# Shaping a minibinder against an exonuclease domain

The target, an exonuclease domain-containing protein from Rhodobacterales, poses a problem of mixed chemistry. Its site sets aromatic side chains among acidic ones, next to a polar loop. A binder has to cover the rings while leaving the charged and polar groups access to water or to another partner.

Target sequence: MLIFMDFEASSLASDSWPIEIGLSWIDPDGTVHSVGKLIRPDPAWQETAWSEQSADVHRIPRSDLDDADPAEEVARWAIDTIGDARLIADAPEFDQRWLDRLLSTSPNPPTLPIYDFHQAAWTAFTKDGNPISAALDAVYEKRERRRTVHRAAQDAADLAHAWRAGLRVLGRLP

Starting minibinder, 73 residues: MLSDEELNEREFQNMESLYALLPRLMKDKGMTLEEAIEEIKKAFREAFPDISEERMNDLVKYFLYRFKFRMRR

The two are predicted to dock like this:
């Protein structure tokens, strides 16, 4: 099973922390589901990593995080929701840091590797070593029609919708 | 011997490494995007000399999408 994911974060710096997690998947009947959660920062995370530049992008008020579920609770929820699924994101080097930081708030955190959306698509929509251009075109045309809104659930769902467009071309939807 | 999946992964990883040079080619060497892409294709052919023109063009096309979507981050 594939789960598409996105994070919003306090900044893009190495000491940044996750502020919102989004997960999306395509169920067996072809319906895209998505879920998102704001994350109350763990007390160990440095407030100085909150950037006004990133806040101008995601537009999540800092105070909204004070009412969110604690990071440890969100981490346990994420571990349970993800299970043994393969995680996929646009820029996994960033999301991996934020996921690892989130999961580290839970005891005995698992390692959940995140795979590159573009590498996954190149592999999945290839036959006999040759890309299936109609399917890959459908994936990226769907990505281009959807504007990034910098909210984790919706941005994760955009990946799932694009993937579903490729599957539709291959005749792999019910 | 490499499976089709393993070969696809090696091609992707090689092109990924070359595309990481794209900002430096444009900024530091003053290349246009088109010039930088041609340098990347030239370097890729050295590693994969039997690649068809069609497959090369597809790989370049989808890596431009990847570059674009990652810049939105």
């Amino acid at each position: 099973m594939l789960i598409f994911m996105d994070f919003e974060a306090s900044s893009l710096a190495s000491d940044s922390w996750p502020i919102e997690i989004g997960l999306s998947w395509i169920d067996p009947d072809g319906t895209v589901h998505s879920v998102g959660k704001l994350i109350r920062p763990d007390p160990a995370w440095q407030e100085t990593a909150w950037s006004e530049q990133s806040a101008d992008v995601h537009r999540i008020p800092r105070s909204d995080l004070d009412d969110a579920d604690p990071a440890e609770e969100v981490a346990r929820w994420a571990i349970d929701t993800i299970g043994d699924a393969r995680l996929i994101a646009d820029a996994p080097e960033f999301d991996q840091r934020w996921l690892d930081r989130l999961l580290s708030t839970s005891p005995n955190p698992p390692t959940l590797p995140i795979y590159d959306f573009h590498q996954a698509a190149w592999t999945a929509f290839t036959k006999d070593g040759n890309p299936i251009s109609a399917a890959l075109d459908a994936v990226y045309e769907k990505r281009e029609r959807r504007r990034t809104v910098h909210r984790a659930a919706q941005d994760a769902a955009d990946l799932a919708h694009a993937w579903r467009a490729g599957l539709r071309v291959l005749g792999r939807l019910p | 011997m490499l499976s089709d999946e393993e070969l696809n992964e090696r091609e992707f990883q090689n092109m990924e490494s070359l595309y990481a040079l794209l900002p430096r080619l444009m900024k530091d060497k003053g290349m246009t995007l088109e010039e930088a892409i041609e340098e990347i294709k030239k370097a890729f052919r050295e590693a994969f000399p039997d690649i068809s023109e069609e497959r090369m063009n597809d790989l370049v096309k989808y890596f431009l999408y990847r570059f674009k979507f990652r810049m939105r981050r």

All structures and binding outcomes here come from computation, not measurement. Each variant is made from the best design so far, the incumbent, and compared with it.

## Helix 3 along the target's helices

D58N + Y65M changes the binder's Asp58, which rests on target Trp122 and hydrogen-bonds to Ser133, and its Tyr65, which lies against target Tyr140 and Glu144. The variant ranks far worse than the start and has no reliable binding pose. Losing either the charge or the ring may be responsible.

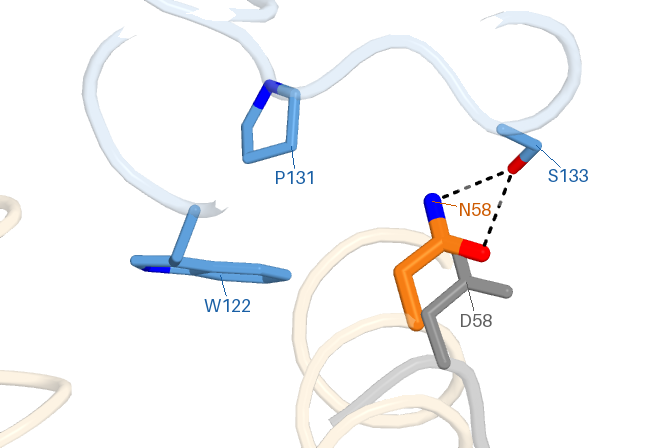
D58N near target Trp122, Pro131 and Ser133, with the old side chain gray, the new one orange and target residues blue. Only one of the repeated predictions is pictured each time, with dashes for its possible hydrogen bonds; the discussion ignores those that don't recur across predictions.

In K61H + Y62H, histidines replace two binder residues that share target Asp137: Lys61 forms a salt bridge to it, and Tyr62 hydrogen-bonds to it while touching target Trp122, Leu136 and Tyr140. Predicted affinity decreases sharply, and the binder's placement becomes uncertain. Histidine, shorter and mostly neutral, probably reproduces neither role.

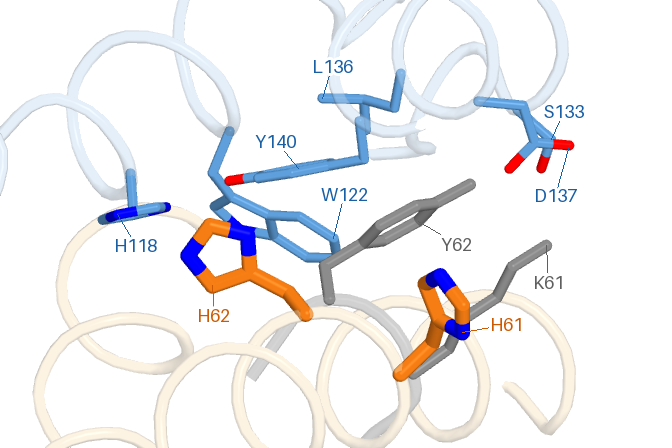
K61H + Y62H laid onto the incumbent's pose, with target Trp122, Leu136, Asp137 and Tyr140.

Q13W + Y65I alters binder Gln13, which only grazes target Gln119, and the tyrosine that meets target Tyr140 and Glu144. Predicted affinity is much lower, with no dependable complex to inspect. Tryptophan might crowd the interface edge, or the beta-branched isoleucine might sit poorly in the helix.

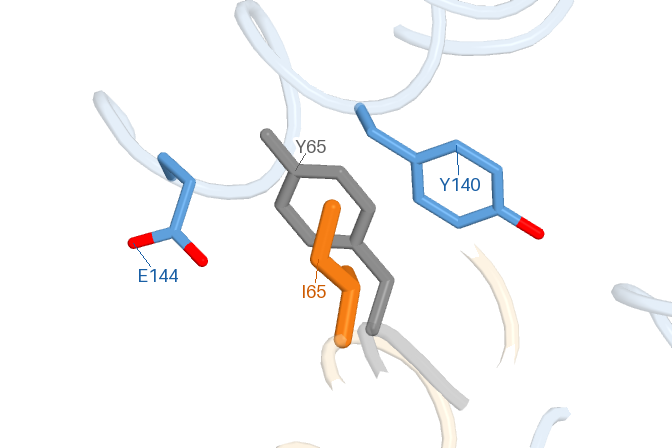
Y65I beside target Tyr140 and Glu144.

## Charged side chains around helix 3

R55S + R70E replaces two binder arginines. Arg55 hydrogen-bonds to the backbone of target Gly129, while Arg70 bonds to the backbone of target Asp90, touches Ala91 and pairs with Glu93. The combination is predicted to be very harmful and yields no clear pose. Serine is probably too short to reach the loop, and glutamate would face an acidic patch.

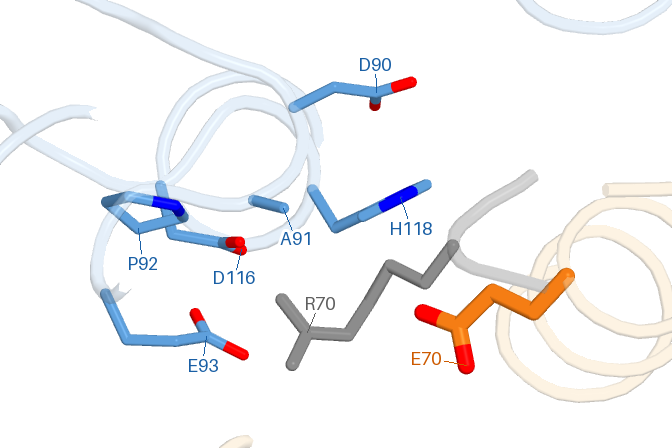
R70E among target Asp90, Ala91, Glu93 and Asp116.

R70Y + R73Q changes binder Arg70 again, along with the terminal Arg73, which forms salt bridges to target Asp6 and Asp95 and leans on Trp98. This variant ranks far worse. Its contacts cannot be read with confidence, but neutral side chains would give up charge pairing with the target's acids.

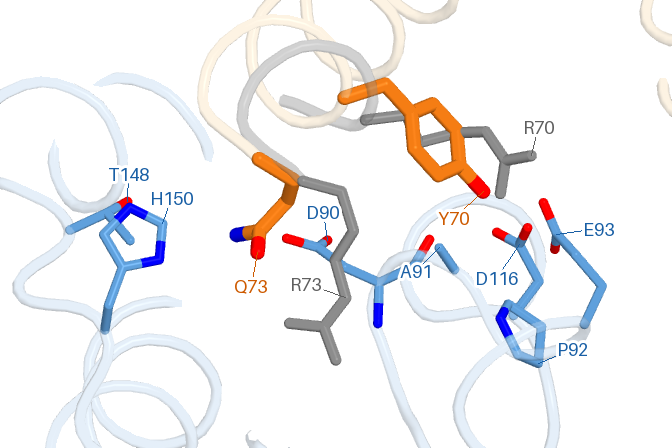
R70Y + R73Q laid onto the incumbent's pose, near target Asp90, Glu93, Thr148 and His150.

With R55K + K61D, the binder's hydrogen-bond donor to target Gly129 becomes lysine, and its salt-bridge partner for target Asp137 becomes aspartate. Predicted affinity decreases greatly, leaving no settled pose. Repulsion between the aspartates is a plausible cause, though lysine may also be a poor substitute for arginine's broad guanidinium group.

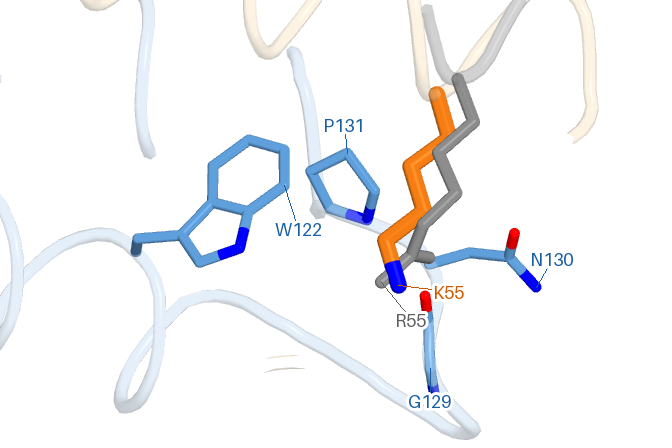
R55K laid onto the incumbent's pose, by target Trp122, Gly129, Asn130 and Pro131.

F69L + R72E involves binder Phe69, nestled among target His118, Tyr140, Arg143 and Glu144, and binder Arg72, which brushes target Arg143, Thr148 and His150. The result ranks much worse and cannot be placed reliably. Leucine may underfill the ring's space, and glutamate adds negative charge near an already acidic surface.

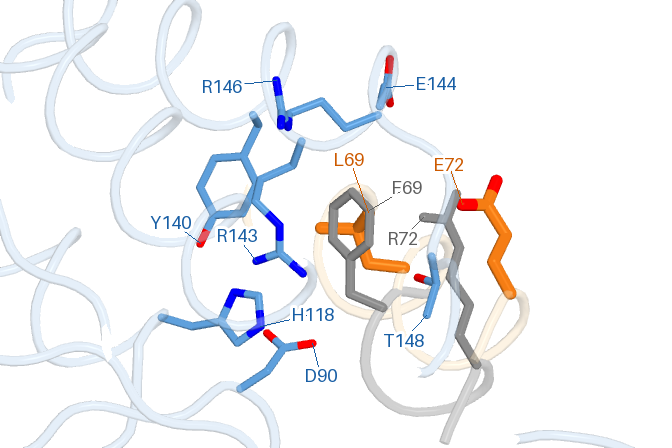
F69L + R72E with target Asp90, His118, Tyr140, Arg143 and Glu144.

## Where helices 1 and 3 meet the target

E5N + K61Y swaps binder Glu5, which touches target Thr123, and the lysine paired with target Asp137. Predicted affinity is far lower, and the binding mode is unresolved. Every replacement tried for binder Lys61 removes its positive charge, which suggests that the salt bridge matters, although none is tested alone.

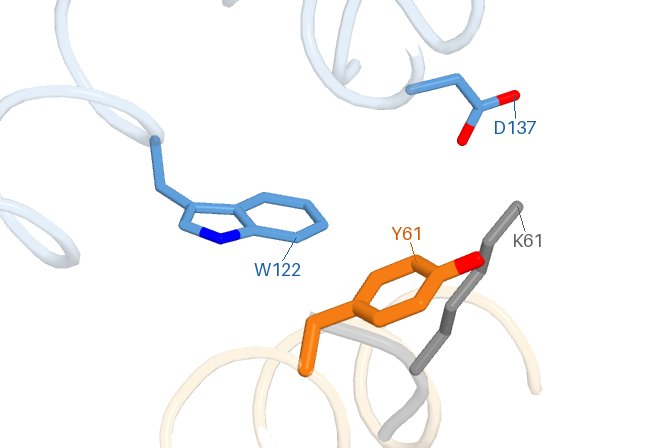
K61Y near target Trp122 and Asp137.

E16L + R66A removes two binder charges near target Asp116. Glu16 sits close to that like charge, whereas Arg66 forms a salt bridge with it and contacts target His118. The variant ranks better and becomes the incumbent.

Binder Leu16 now lies on target Gln119, and the new alanine keeps contact with target His118. Along helix 1, binder Asn8 gains hydrogen bonds to target Trp122 and Thr126, while binder Asp4 and Glu5 lose their contacts. Replacing a repelled acid with a nonpolar group plausibly outweighs the lost salt bridge, but neither change can take the credit separately.

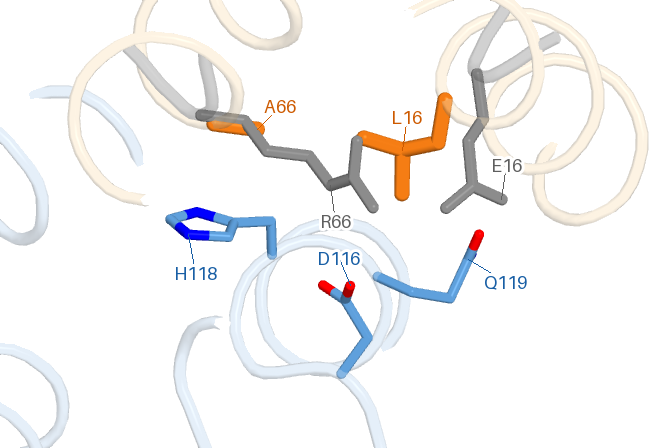
E16L + R66A facing target Asp116, His118 and Gln119.

L59A + F69L, made on this new incumbent, shrinks binder Leu59, which rests on target Trp122, and the phenylalanine beside target His118 and Tyr140. It is predicted to be strongly harmful. No trustworthy pose emerges, and the likely cost is thinner nonpolar cover over the target's rings.

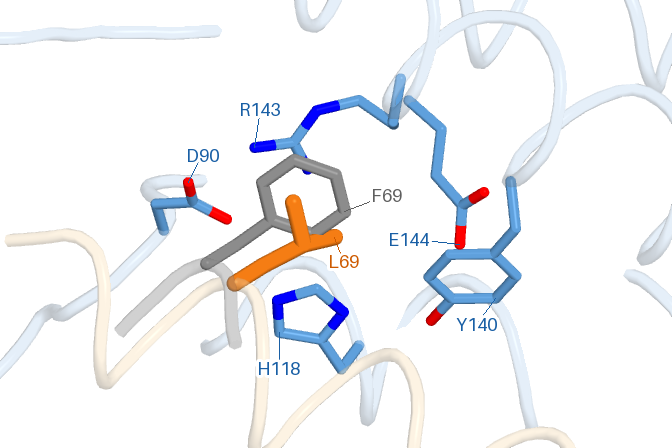
F69L among target His118, Tyr140, Arg143 and Glu144.

L59T + R70M changes the same leucine on target Trp122, plus binder Arg70, which in the incumbent bonds to the backbone of target Asp90 and pairs with Asp116. Predicted affinity decreases steeply, and the geometry is again uncertain. Threonine probably covers tryptophan less well, and methionine offers neither arginine's charge nor its hydrogen-bond donors.

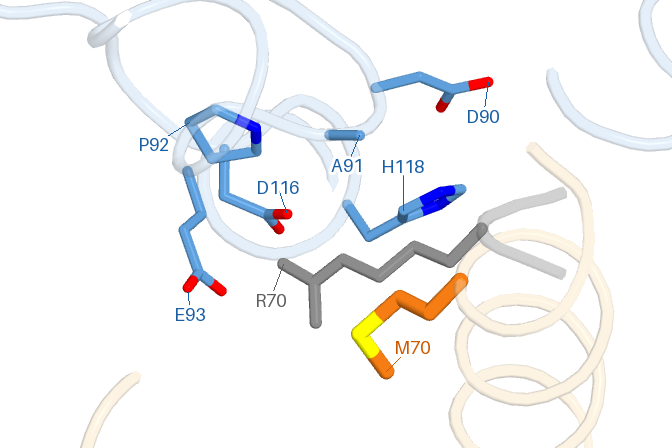
R70M near target Asp90, Ala91, Glu93 and Asp116.

## Around target Trp122

L16Q + R55Y replaces the binder's leucine on target Gln119 and its Arg55, here hydrogen-bonded to target Gly129 and Asn130. The variant ranks far worse. Binder Gln16 bonds to target Asp116 and the tyrosine settles on target Trp122 and Pro131, but binder Asn8 loses contacts with target Trp122, Thr126 and Gly129. The new interactions apparently fail to repay a looser hold on the loop.

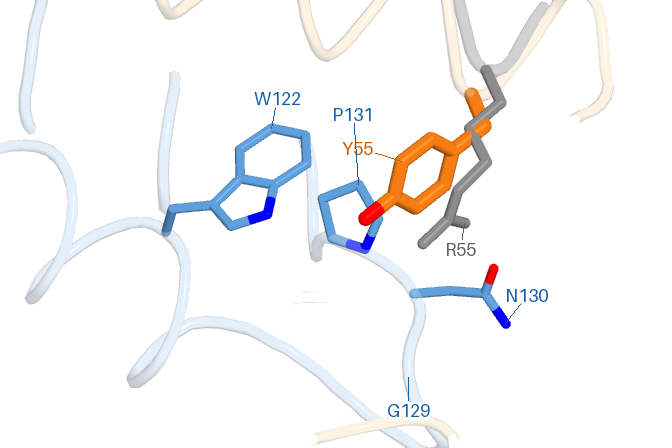
R55Y beside target Trp122, Gly129, Asn130 and Pro131.

F12L + L59M alters binder Phe12, which spans target His118, Gln119 and Trp122, and binder Leu59, which touches the same tryptophan. Predicted affinity is lower. Of those partners the new leucine keeps only Trp122, and the methionine finds no consistent contact. Binder Met15 picks up the tryptophan as Asn8 lets go of it. Both replacements are hydrophobic, so shape seems to matter here too.

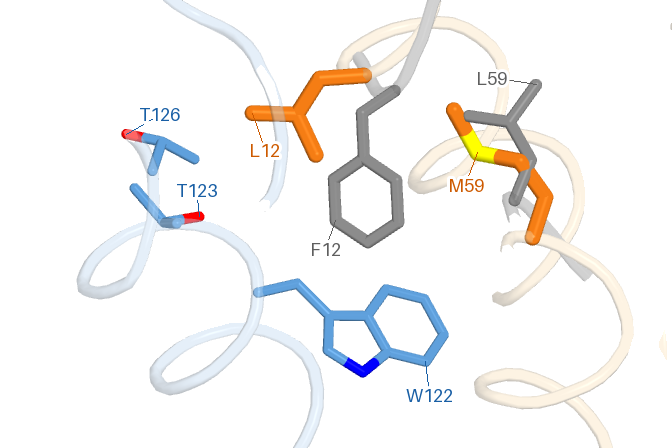
F12L + L59M with target Trp122, Thr123 and Thr126, the old binder laid onto the new pose.

E9D + Y65K shortens binder Glu9, which touches target Thr123, and puts lysine in place of the tyrosine on target Tyr140 and Glu144. Predicted affinity increases, and both changes are carried forward.

Binder Asp9 adds a hydrogen bond to target Thr123, the lysine still lies along target Tyr140, and binder Leu16 gains contact with target His118. The shorter acid may be better placed to meet the threonine hydroxyl. Lysine's methylene chain can cover a ring while its charge may suit the nearby acids, something methionine and isoleucine could not offer. Those two came with other changes, however, so the comparison is tentative.

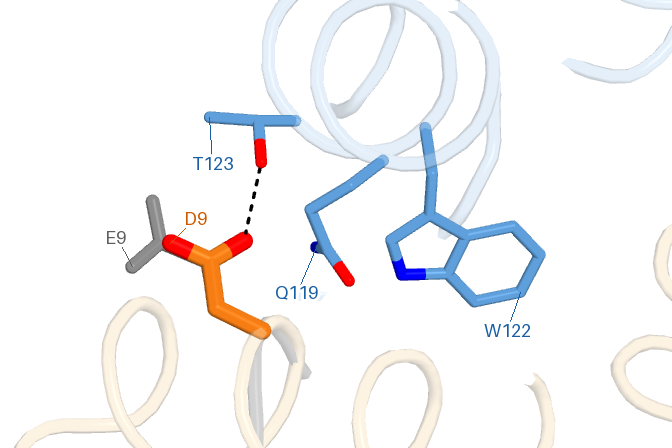
E9D near target Gln119, Trp122 and Thr123.

## The target's Gly129 loop and the binder's ends

P23K + R55L changes binder Pro23, which has no regular target partner, and the arginine bonded to the backbone of target Gly129. The pair is predicted to be very harmful. The new lysine also lacks a partner, and the leucine rests on target Trp122. Although binder Lys65 gains a salt bridge to target Glu144, binder Asn8 loses the same contacts as in the variant carrying R55Y. Packing on tryptophan seems unable to replace arginine's bond to the loop.

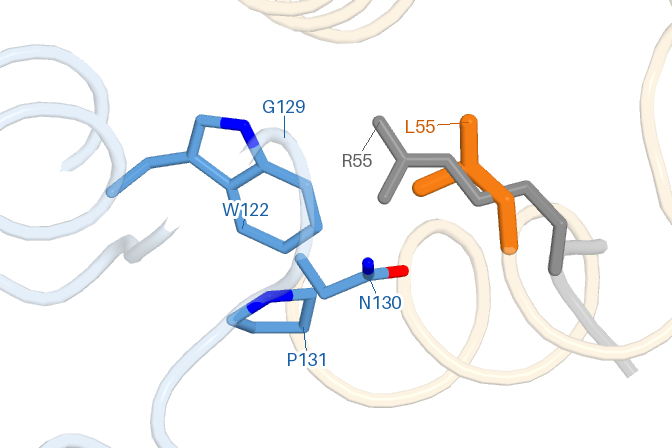
R55L by target Trp122, Gly129, Asn130 and Pro131.

R55A + R73H removes that loop-binding arginine together with binder Arg73, which pairs with target Asp6 and Asp95, bonds to the Phe7 backbone and touches Trp98. Predicted affinity is much lower, with no convincing pose. The shorter side chains probably release polar anchors at both ends of helix 3.

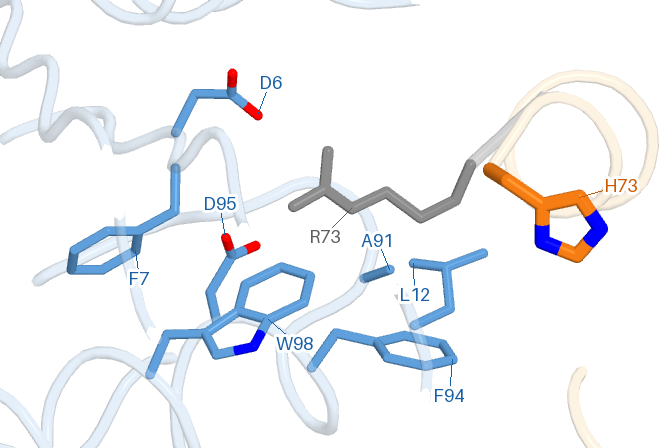
R73H among target Asp6, Phe7, Phe94, Asp95 and Trp98.

E5Q + N8A changes binder Glu5, now without a stable target contact, and binder Asn8, which hydrogen-bonds to target Trp122 and Thr126 and touches Gly129. The variant ranks better and replaces the incumbent.

Binder Gln5 lies on target Thr126 and bonds to the backbones of Asp128 and Gly129. Binder Ala8 retains a backbone hydrogen bond to target Trp122 and the contact with Gly129, while binder Asp4 regains target Asp128. Glutamine can donate hydrogen bonds where glutamate cannot, and alanine may let the loop approach more closely, though their contributions are not separated.

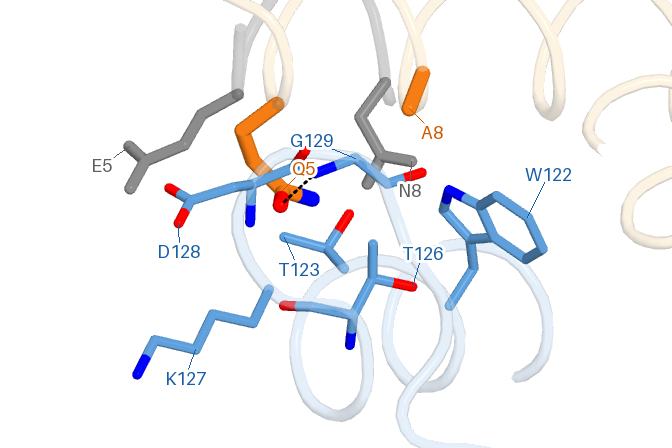
E5Q + N8A alongside target Trp122, Thr126, Asp128 and Gly129.

## The whole interface

The best design overall carries E5Q + N8A + E9D + E16L + Y65K + R66A. It ranks far better than the start, and its interface is predicted with confidence.

Final sequence: MLSDQELADREFQNMLSLYALLPRLMKDKGMTLEEAIEEIKKAFREAFPDISEERMNDLVKYFLKAFKFRMRR

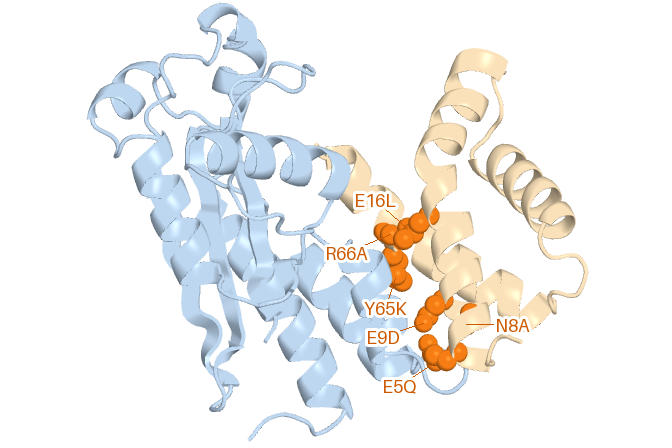
The final complex, with the target pale blue, the binder pale orange and side chains that differ from the start as orange spheres.

Because all changes come in pairs, preferences at single positions remain inferences. At the center, the predictions favor large nonpolar binder side chains: Phe12, Leu59, Tyr62 and Phe69, which together cover target His118, Trp122 and Tyr140. Around them they favor positive charge, with binder Lys61 facing target Asp137, binder Arg70 and Arg73 reaching the acidic region around target Glu93 and Asp6, and binder Arg55 holding the backbone of target Gly129.

The predicted gains come from tuning the binder's surrounding positions: a neutral amide at 5 with a small residue at 8, a short acid at 9 with lysine at 65, and leucine at 16 with alanine at 66. The predictions disfavor shrinking the central side chains, placing acids opposite the target's acids, and trading the anchoring arginines for shorter or nonpolar residues, even when the replacements make contacts of their own.